Walk-through of a computed minibinder series against the small subunit of exodeoxyribonuclease 7

The target is the small subunit of exodeoxyribonuclease 7 from a Dehalococcoidia bacterium, part of an enzyme that degrades single-stranded DNA. The site lies mainly on two target helices and the short loop joining them, Gly33 to Ser36. It mixes greasy residues (Leu23, Val27, Met30, Phe44, Met48, Leu58) with acidic ones (Glu24, Glu31, Glu62). The binder is a 93-residue, three-helix minibinder. Both the structures and the effects on binding described here were computed by a prediction model; they are reasonable estimates, and nothing was measured.

Target sequence: MQEESKTDDEFKDLTFEQALEQLEETVRAMEAGELSLQETTALFERGMRLANYCGDVLSKAELKITQIQTAYGESPEPADAEPF

Starting binder, the first template: SLEVYRKIIRKEIDELFDEAEEKAPPALRKFARRMKAAAKNLVDNAFKEAAEAIGEDDDDLDEDEKEEVEDELLDDIEKFLDLIEKFVDSLIQ

Predicted structure:
């Protein structure tokens, strides 16, 4: 449902692929190493927010898939669970 | 000494990111690894700049001025470690 108005508006219009692209650009800027400490810290914070947004999108997608599988009687193969 | 602090902080960064690399969604693990490398490089550069600001032995800063440079560095590093911790916490939820 509708959240409070304090969600991060910067990313709300981004698709997952667009957010990953921005995360890639942000990481490349940090890797270039030509920025001040303050500038690099700001990019790191942005990268953290982008990665968090991407993780949230993935978590919500995973939850929806699980709900569909439960509703239709399909079960994941337990023997195929492997840590990564 | 600055070198001792640098090594301790790099190790703490490694430990913080170990949890993210283990528990993050697979699609994001390579970004966590790259951000870890960037964080360690940032710390190295920050300590290098502080060492240069204190000067070689011939800069003649007094002890209070050297301590102030070190205190500012460590304060900035602490804030940065707080950002990393928040990142790891948000990514593994």
């Amino acid at each position: 449902m509708q959240e409070e108005s304090k969600t991060d508006d910067e990313f709300k219009d981004l698709t997952f692929e667009q957010a990953l692209e921005q995360l890639e650009e942000t990481v490349r800027a940090m890797e270039a190493g030509e920025l001040s400490l303050q500038e690099t810290t700001a990019l790191f914070e942005r990268g953290m927010r982008l990665a968090n947004y991407c993780g949230d999108v993935l978590s919500k997608a995973e939850l929806k898939i699980t709900q569909i599988q439960t509703a239709y009687g399909e079960s994941p193969e337990p023997a195929d669970a492997e840590p990564f | 000494s600055l070198e001792v602090y640098r090594k301790i902080i790099r190790k703490e960064i490694d430990e913080l990111f170990d949890e993210a690399e283990e528990k993050a969604p697979p699609a994001l693990r390579k970004f966590a690894r790259r951000m870890k490398a960037a964080a360690k490089n940032l710390v190295d550069n920050a300590f290098k700049e502080a060492a240069e600001a204190i000067g070689e032995d011939d800069d003649d800063l007094d002890e209070d001025e050297k301590e102030e440079v070190e205190d500012e560095l460590l304060d900035d590093i602490e804030k940065f470690l707080d950002l990393i911790e928040k990142f790891v916490d948000s990514l593994i939820q």

Trial 1. The mutations were Phe17Met/Arg34Asn/Ala46Phe. The variant was much less likely to bind, by the model, and the template stayed. In the template, Phe17 on binder helix 1 packed against target Phe44. Arg34 on helix 2 formed salt bridges with target Glu24 and Glu31 and lay along Val27, though close to the like-charged Arg28. Ala46, also on helix 2, only grazed target Leu37. The variant had no reliably predicted pose, so its new contacts are unknown. One plausible factor is that asparagine has no charge with which to answer the two glutamates.

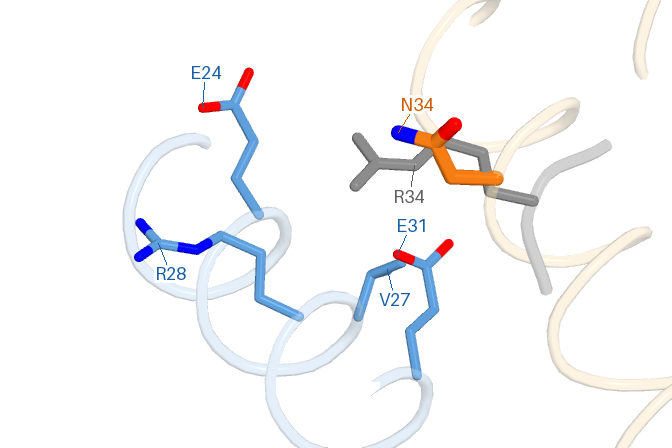
Binder mutation Arg34Asn, with the old side chain in gray, the new one in orange and target residues Glu24, Val27, Arg28 and Glu31 in blue. The close-ups each come from a single predicted structure, whose polar contacts are dashed; the text counts only contacts that most of the models share.

Trial 2. Next came Arg29Phe/Arg34His/Ser90Asp, computed to be unfavorable, so the template was kept. His34 still packed on target Val27 but lost both salt bridges. On helix 3, Ser90 had hydrogen-bonded to target Asn52, whereas Asp90 made only slight contact with it. Position 29 on helix 2 had no lasting target contact before or after. The lost salt bridges probably mattered, since histidine is usually mostly uncharged near neutral pH, but the three changes were not separated.

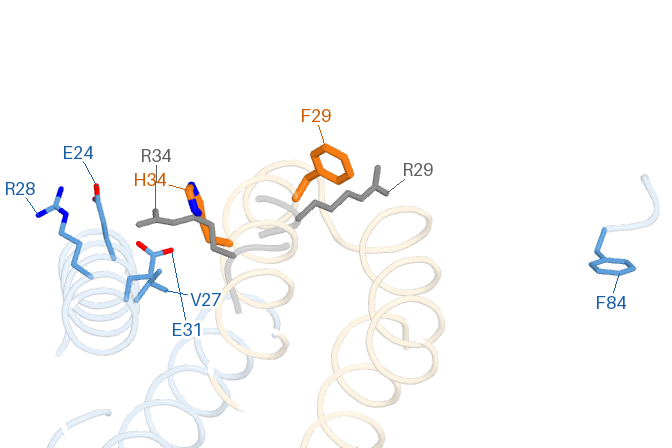
Binder mutations Arg34His and Arg29Phe, shown with target residues Glu24, Val27, Arg28, Glu31 and Phe84.

Trial 3. This trial paired Glu22Thr/Phe31Leu. By the model it was far less likely to bind, and the template did not change. Phe31 on helix 2 had packed on target Leu20, Leu23 and Glu24, while Glu22 on helix 1 had no steady contact. No dependable pose was predicted for the pair. Leucine is smaller than phenylalanine and lacks its flat ring, so it may have covered this greasy patch less well.

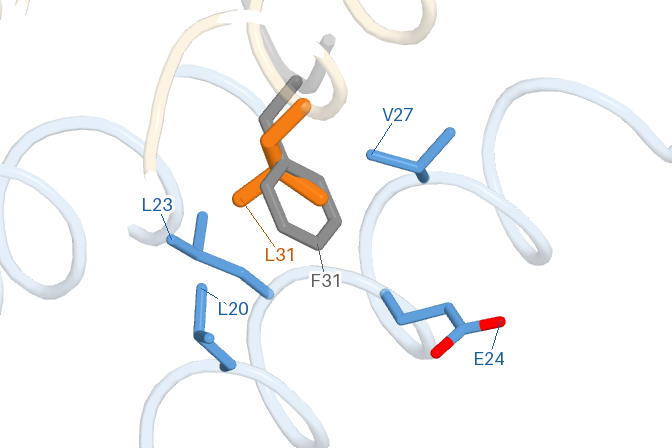
Binder mutation Phe31Leu, shown with target residues Leu20, Leu23, Glu24 and Val27.

Trial 4. Three helix 2 residues changed together: Phe31Leu/Met35Phe/Ala39Phe. The result was computed to be unfavorable, and the template remained in place. Leu31 kept target Leu23 and Glu24 but lost Leu20. Met35 had packed on Met30, Phe44, Gly47 and Met48; Phe35 kept only Met30 and turned to Leu23, Thr26 and Val27. Phe39 held Phe44 and added Met30. On helix 3, Phe80 lost Phe44, and Leu83 exchanged Glu45 and Met48 for Phe44. The two added rings may have been too bulky for the original packing, though the trial cannot say which mutation weighed most.

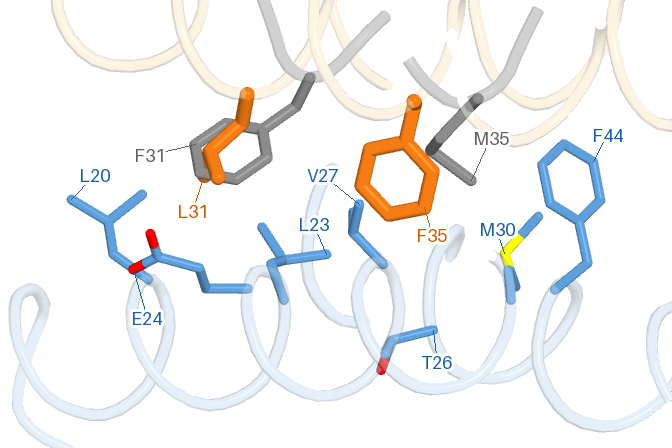
Binder mutations Met35Phe and Phe31Leu, shown with target residues Leu20, Leu23, Glu24, Thr26, Val27, Met30 and Phe44.

Trial 5. The mutations Leu28Asn/Ala39Phe/Leu83Gln were tried. The model rated this variant much less likely to bind, leaving the template as it was. Leu28 on helix 2 had packed on target Cys54, Ala39 on Phe44, and Leu83 on helix 3 against Glu45 and Met48. The variant's pose was too uncertain to show what replaced these contacts. Two greasy side chains had become polar, which may have cost apolar packing.

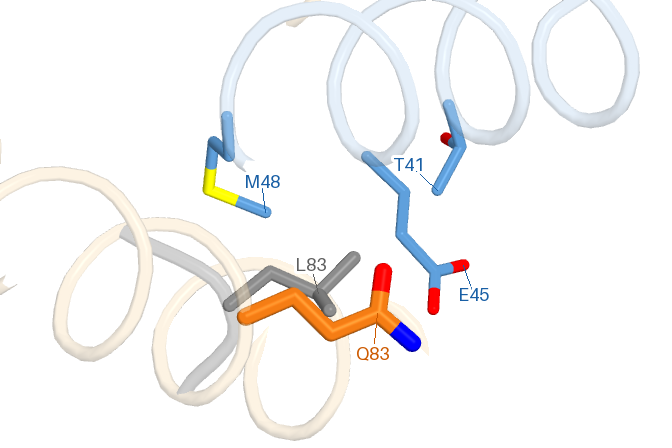
Binder mutation Leu83Gln, laid onto the earlier design's pose, with target residues Thr41, Glu45 and Met48.

Trial 6. Here the pair was Leu28His/Leu83Ile. It was computed to be strongly unfavorable, and the template carried on. Again Leu28 gave up its place beside target Cys54, and Leu83 its place beside Glu45 and Met48, with no trustworthy pose to show the new arrangement. Isoleucine is about as greasy and as large as leucine, so the polar histidine is the likelier problem, though this was not tested alone.

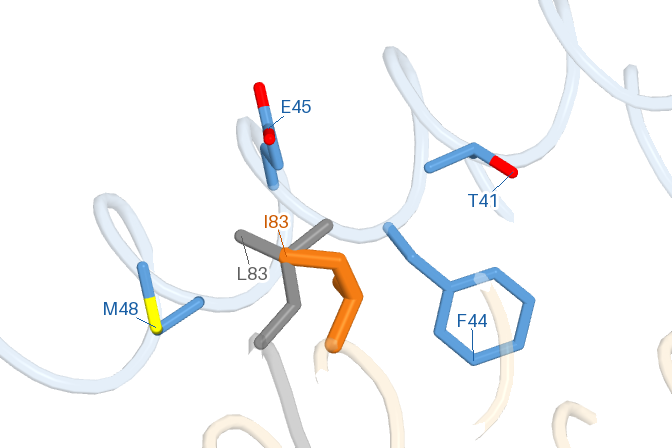
Binder mutation Leu83Ile, shown with target residues Thr41, Phe44, Glu45 and Met48.

Trial 7. Leu28Trp/Arg34Asn followed. Binding was predicted to be far less likely, so the template held. Tryptophan is apolar, like the leucine it replaced near target Cys54, but much larger, and it may not have fitted. Asn34 also removed the charge that had paired with Glu24 and Glu31. The pose was not predicted with confidence, so the two effects cannot be told apart.

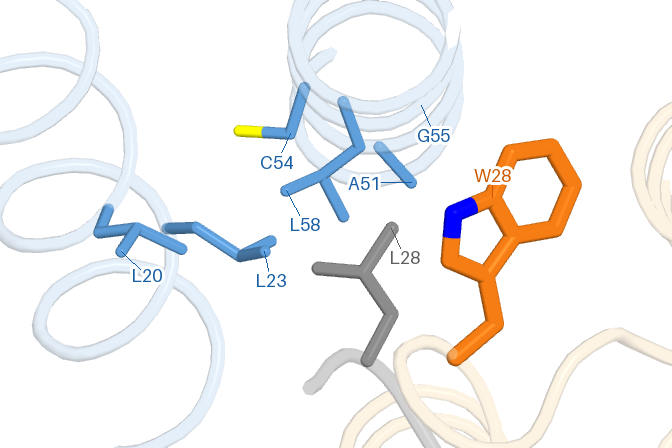
Binder mutation Leu28Trp, shown with target residues Leu20, Leu23, Ala51, Cys54, Gly55 and Leu58.

Trial 8. The mutations were Pro25Arg/Leu83Ala. This variant was more likely to bind, by the model, and became the new template. Pro25, in a loop, had packed only on target Leu58. Arg25 kept that contact, added Gly55, hydrogen-bonded to Ser59 and formed a salt bridge with Glu62. Ala83 was left with light touches on Thr41, Phe44 and Glu45. Phe31 and Met35 both gained Val27, and Ile77 gained Leu37, while Met35 lost Gly47 and Phe87 lost Ala51. The new charge pairing is a likely contributor, but Leu83Ala came with it and may have helped or hurt.

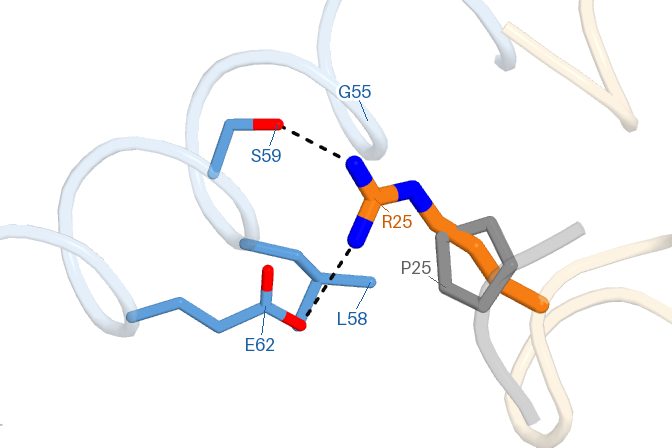
Binder mutation Pro25Arg, shown with target residues Gly55, Leu58, Ser59 and Glu62.

Trial 9. On the new template, Lys30Arg/Arg34Lys was tested. It was computed to be unfavorable, and the template was retained. Arg30 on helix 2 gained a salt bridge with target Glu24, which Lys30 had hardly met. Lys34 kept Val27 but lost the salt bridges to Glu24 and Glu31. Phe31 also lost Val27, and Phe87 lost Met48. Both residues kept their positive charge, so charge alone does not explain the result; arginine's broader charged group may suit position 34 better.

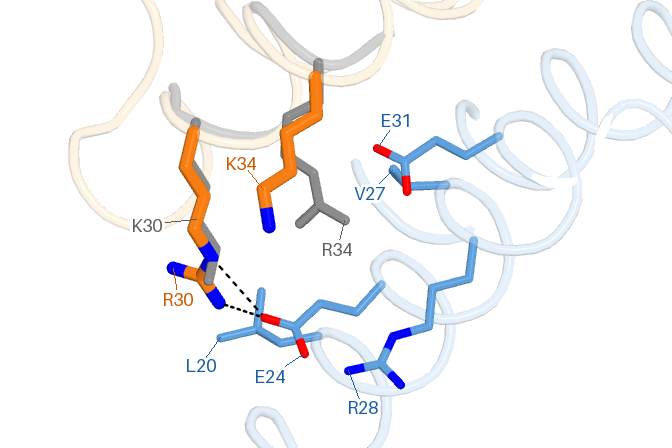
Binder mutations Arg34Lys and Lys30Arg, shown with target residues Leu20, Glu24, Val27, Arg28 and Glu31.

Trial 10. Lys11Glu/Arg25Leu/Ile84Phe came next. The model considered it much less likely to bind, and the template stood. Arg25 had held target Gly55, Leu58, Ser59 and Glu62; Ile84 on helix 3 had packed on Phe44; Lys11 on helix 1 had no steady contact. No firm pose emerged. Leucine cannot pair with Glu62 as arginine did, which may be part of the loss, but the larger Phe84 and the reversed charge at position 11 remain possible causes.

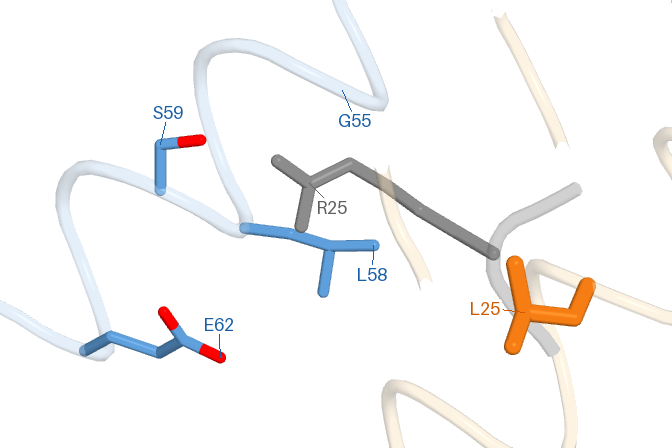
Binder mutation Arg25Leu, shown with target residues Gly55, Leu58, Ser59 and Glu62.

Trial 11. The mutations were Asn45Lys/Asp89Gln. Together they were computed to be favorable, and this variant became the template. Asn45 on helix 2 had made no steady contact, whereas the side chain of Lys45 hydrogen-bonded to the backbone of target Gly33 in the loop. Position 89 on helix 3 touched nothing lastingly in either form. Lysine's greater length probably let it reach the loop, although a contribution from Asp89Gln cannot be excluded.

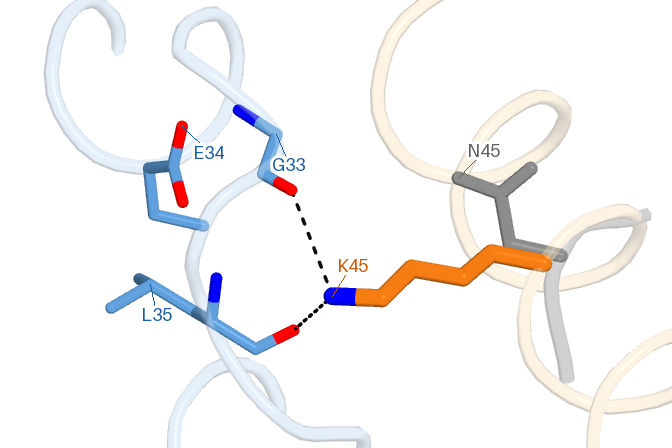
Binder mutation Asn45Lys, shown with target residues Gly33, Glu34 and Leu35.

Trial 12. Asp62Ser/Ile84Val was then made. Predicted binding was essentially unchanged, so the template was not replaced. Val84 still packed on target Phe44, as Ile84 had, while loop position 62 had no steady contact either way. Phe17 lost its packing on Phe44. Valine is only slightly smaller than isoleucine and just as apolar, which fits the small effect.

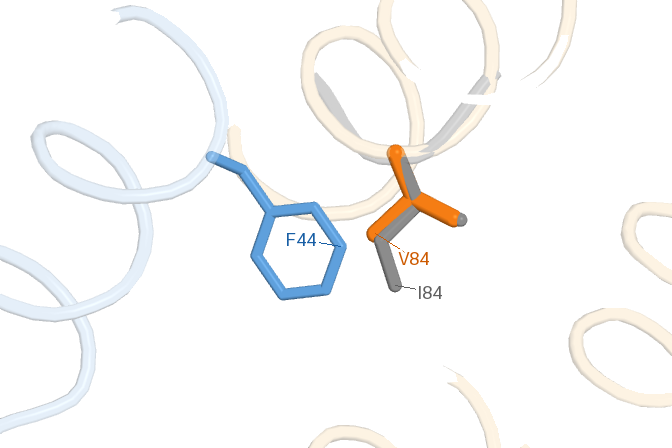
Binder mutation Ile84Val, shown with target residue Phe44.

Trial 13. This trial combined Leu42Ala/Ile84Val/Ser90Ala. By the model the variant was more likely to bind, and it was taken forward as the template. Ala42 on helix 2 kept target Thr40 but gave up Leu37, which Ala46 now contacted. Val84 stayed on Phe44. Ala90 kept the packing on Met48 and Ala51 that Ser90 had in this template. Leu28 gained Ala51, and Asp76 lost Leu37. An apolar alanine may suit the greasy surroundings of position 90, but the contacts do not settle which mutation produced the gain.

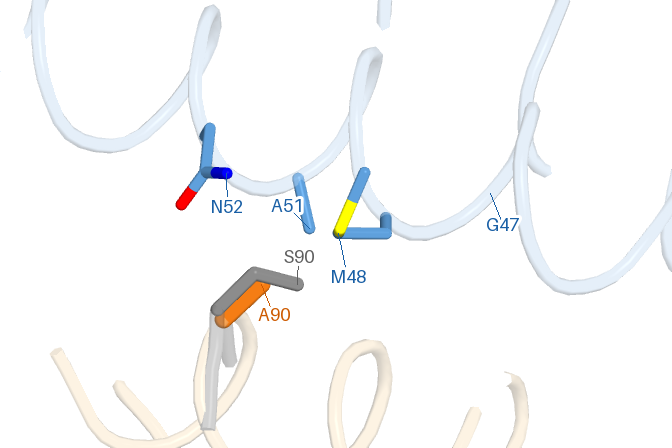
Binder mutation Ser90Ala, shown with target residues Gly47, Met48, Ala51 and Asn52.

Trial 14. Two helix 3 lysines were changed, Lys79Asn/Lys86Ala. The model saw no real difference, and the template was left alone. Position 79 made only a faint contact with target Thr41 in both forms. Lys86 had packed on Met48, and Ala86 merely brushed it. That contact therefore seems to have added little.

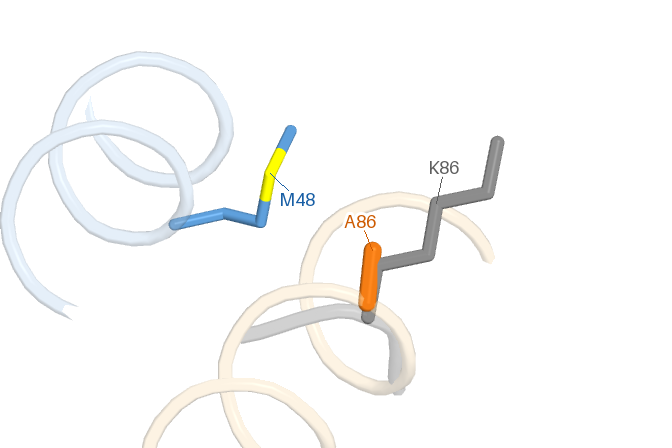
Binder mutation Lys86Ala, shown with target residue Met48.

Trial 15. Ala39Gly/Ile77Val came out about as likely to bind as the template, which was kept. Gly39 and Val77 made weaker contact with target Phe44 and Leu37, respectively. Lys45 lost a hydrogen bond to the backbone of Leu35, and Phe80 lost Thr41, while Asp76 gained packing and a hydrogen bond with Gln38. These gains and losses may have offset each other.

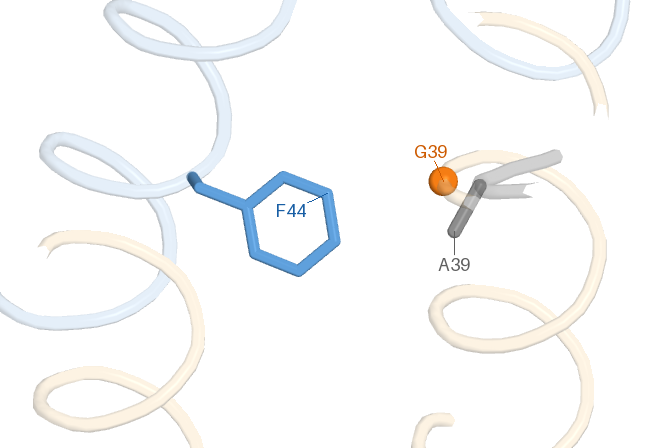
Binder mutation Ala39Gly, shown with target residue Phe44.

Trial 16. Ile9Val/Gln93Asn was computed to be neutral, and the template persisted. Position 9 lies on helix 1 and position 93 in the final loop; neither had a steady target contact before or after. Both swaps were also conservative, so a negligible effect is unsurprising.

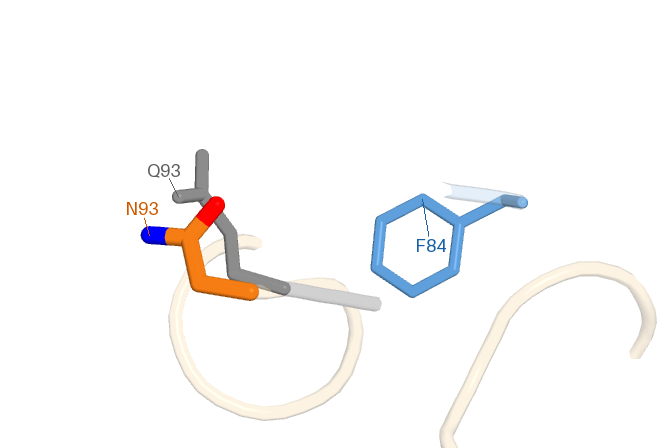
Binder mutation Gln93Asn, shown with target residue Phe84.

Trial 17. The mutations were Ile77Val/Lys79Asn/Lys86Ala. Predicted binding was again level with the template, which was not replaced. Val77 touched target Leu37 only lightly, Asn79 still grazed Thr41, and Ala86 mostly lost Met48. Asp76 gained a hydrogen bond to Gln38, which may have made up for some of the lost packing.

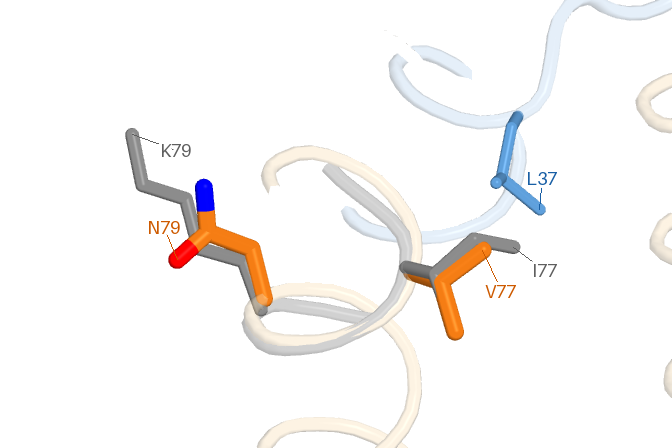
Binder mutations Ile77Val and Lys79Asn, shown with target residue Leu37.

The overall best was therefore the variant from trial 13, computed to be far more likely to bind than the starting design. It carries Pro25Arg, Leu42Ala, Asn45Lys, Leu83Ala, Ile84Val, Asp89Gln and Ser90Ala.

Final binder: SLEVYRKIIRKEIDELFDEAEEKARPALRKFARRMKAAAKNAVDKAFKEAAEAIGEDDDDLDEDEKEEVEDELLDDIEKFLDAVEKFVQALIQ

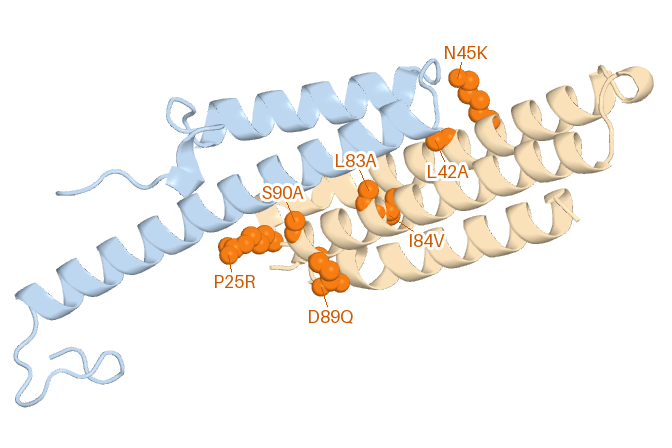
The whole final complex, with the target in pale blue, the binder in pale orange and the side chains that differ from the start as orange spheres.

What this target wants from a binder, as the predictions favor it, is a greasy helical face framed by well-placed positive charges. At position 34, arginine faces target Glu24 and Glu31; asparagine, histidine and lysine all appeared in less favorable variants, though never alone. Arginine at 25, near Glu62, and lysine at 45, reaching the loop backbone, each arrived in a favorable pair.

For the greasy core, the predictions favor phenylalanine at 31 and leucine at 28, where asparagine, histidine and tryptophan all accompanied large losses. Methionine at 35 is also worth keeping, on thinner evidence. Small residues served at 39, 42 and 90, and valine was tolerated at 84 against Phe44. Positions 77, 79 and 86 accepted modest trimming.

The changes to avoid are losing the charge at 34 or 25, placing polar or oversized side chains at 28, and adding bulk at 39. Each warning rests on mutations made in combination, so single changes would be the natural next test.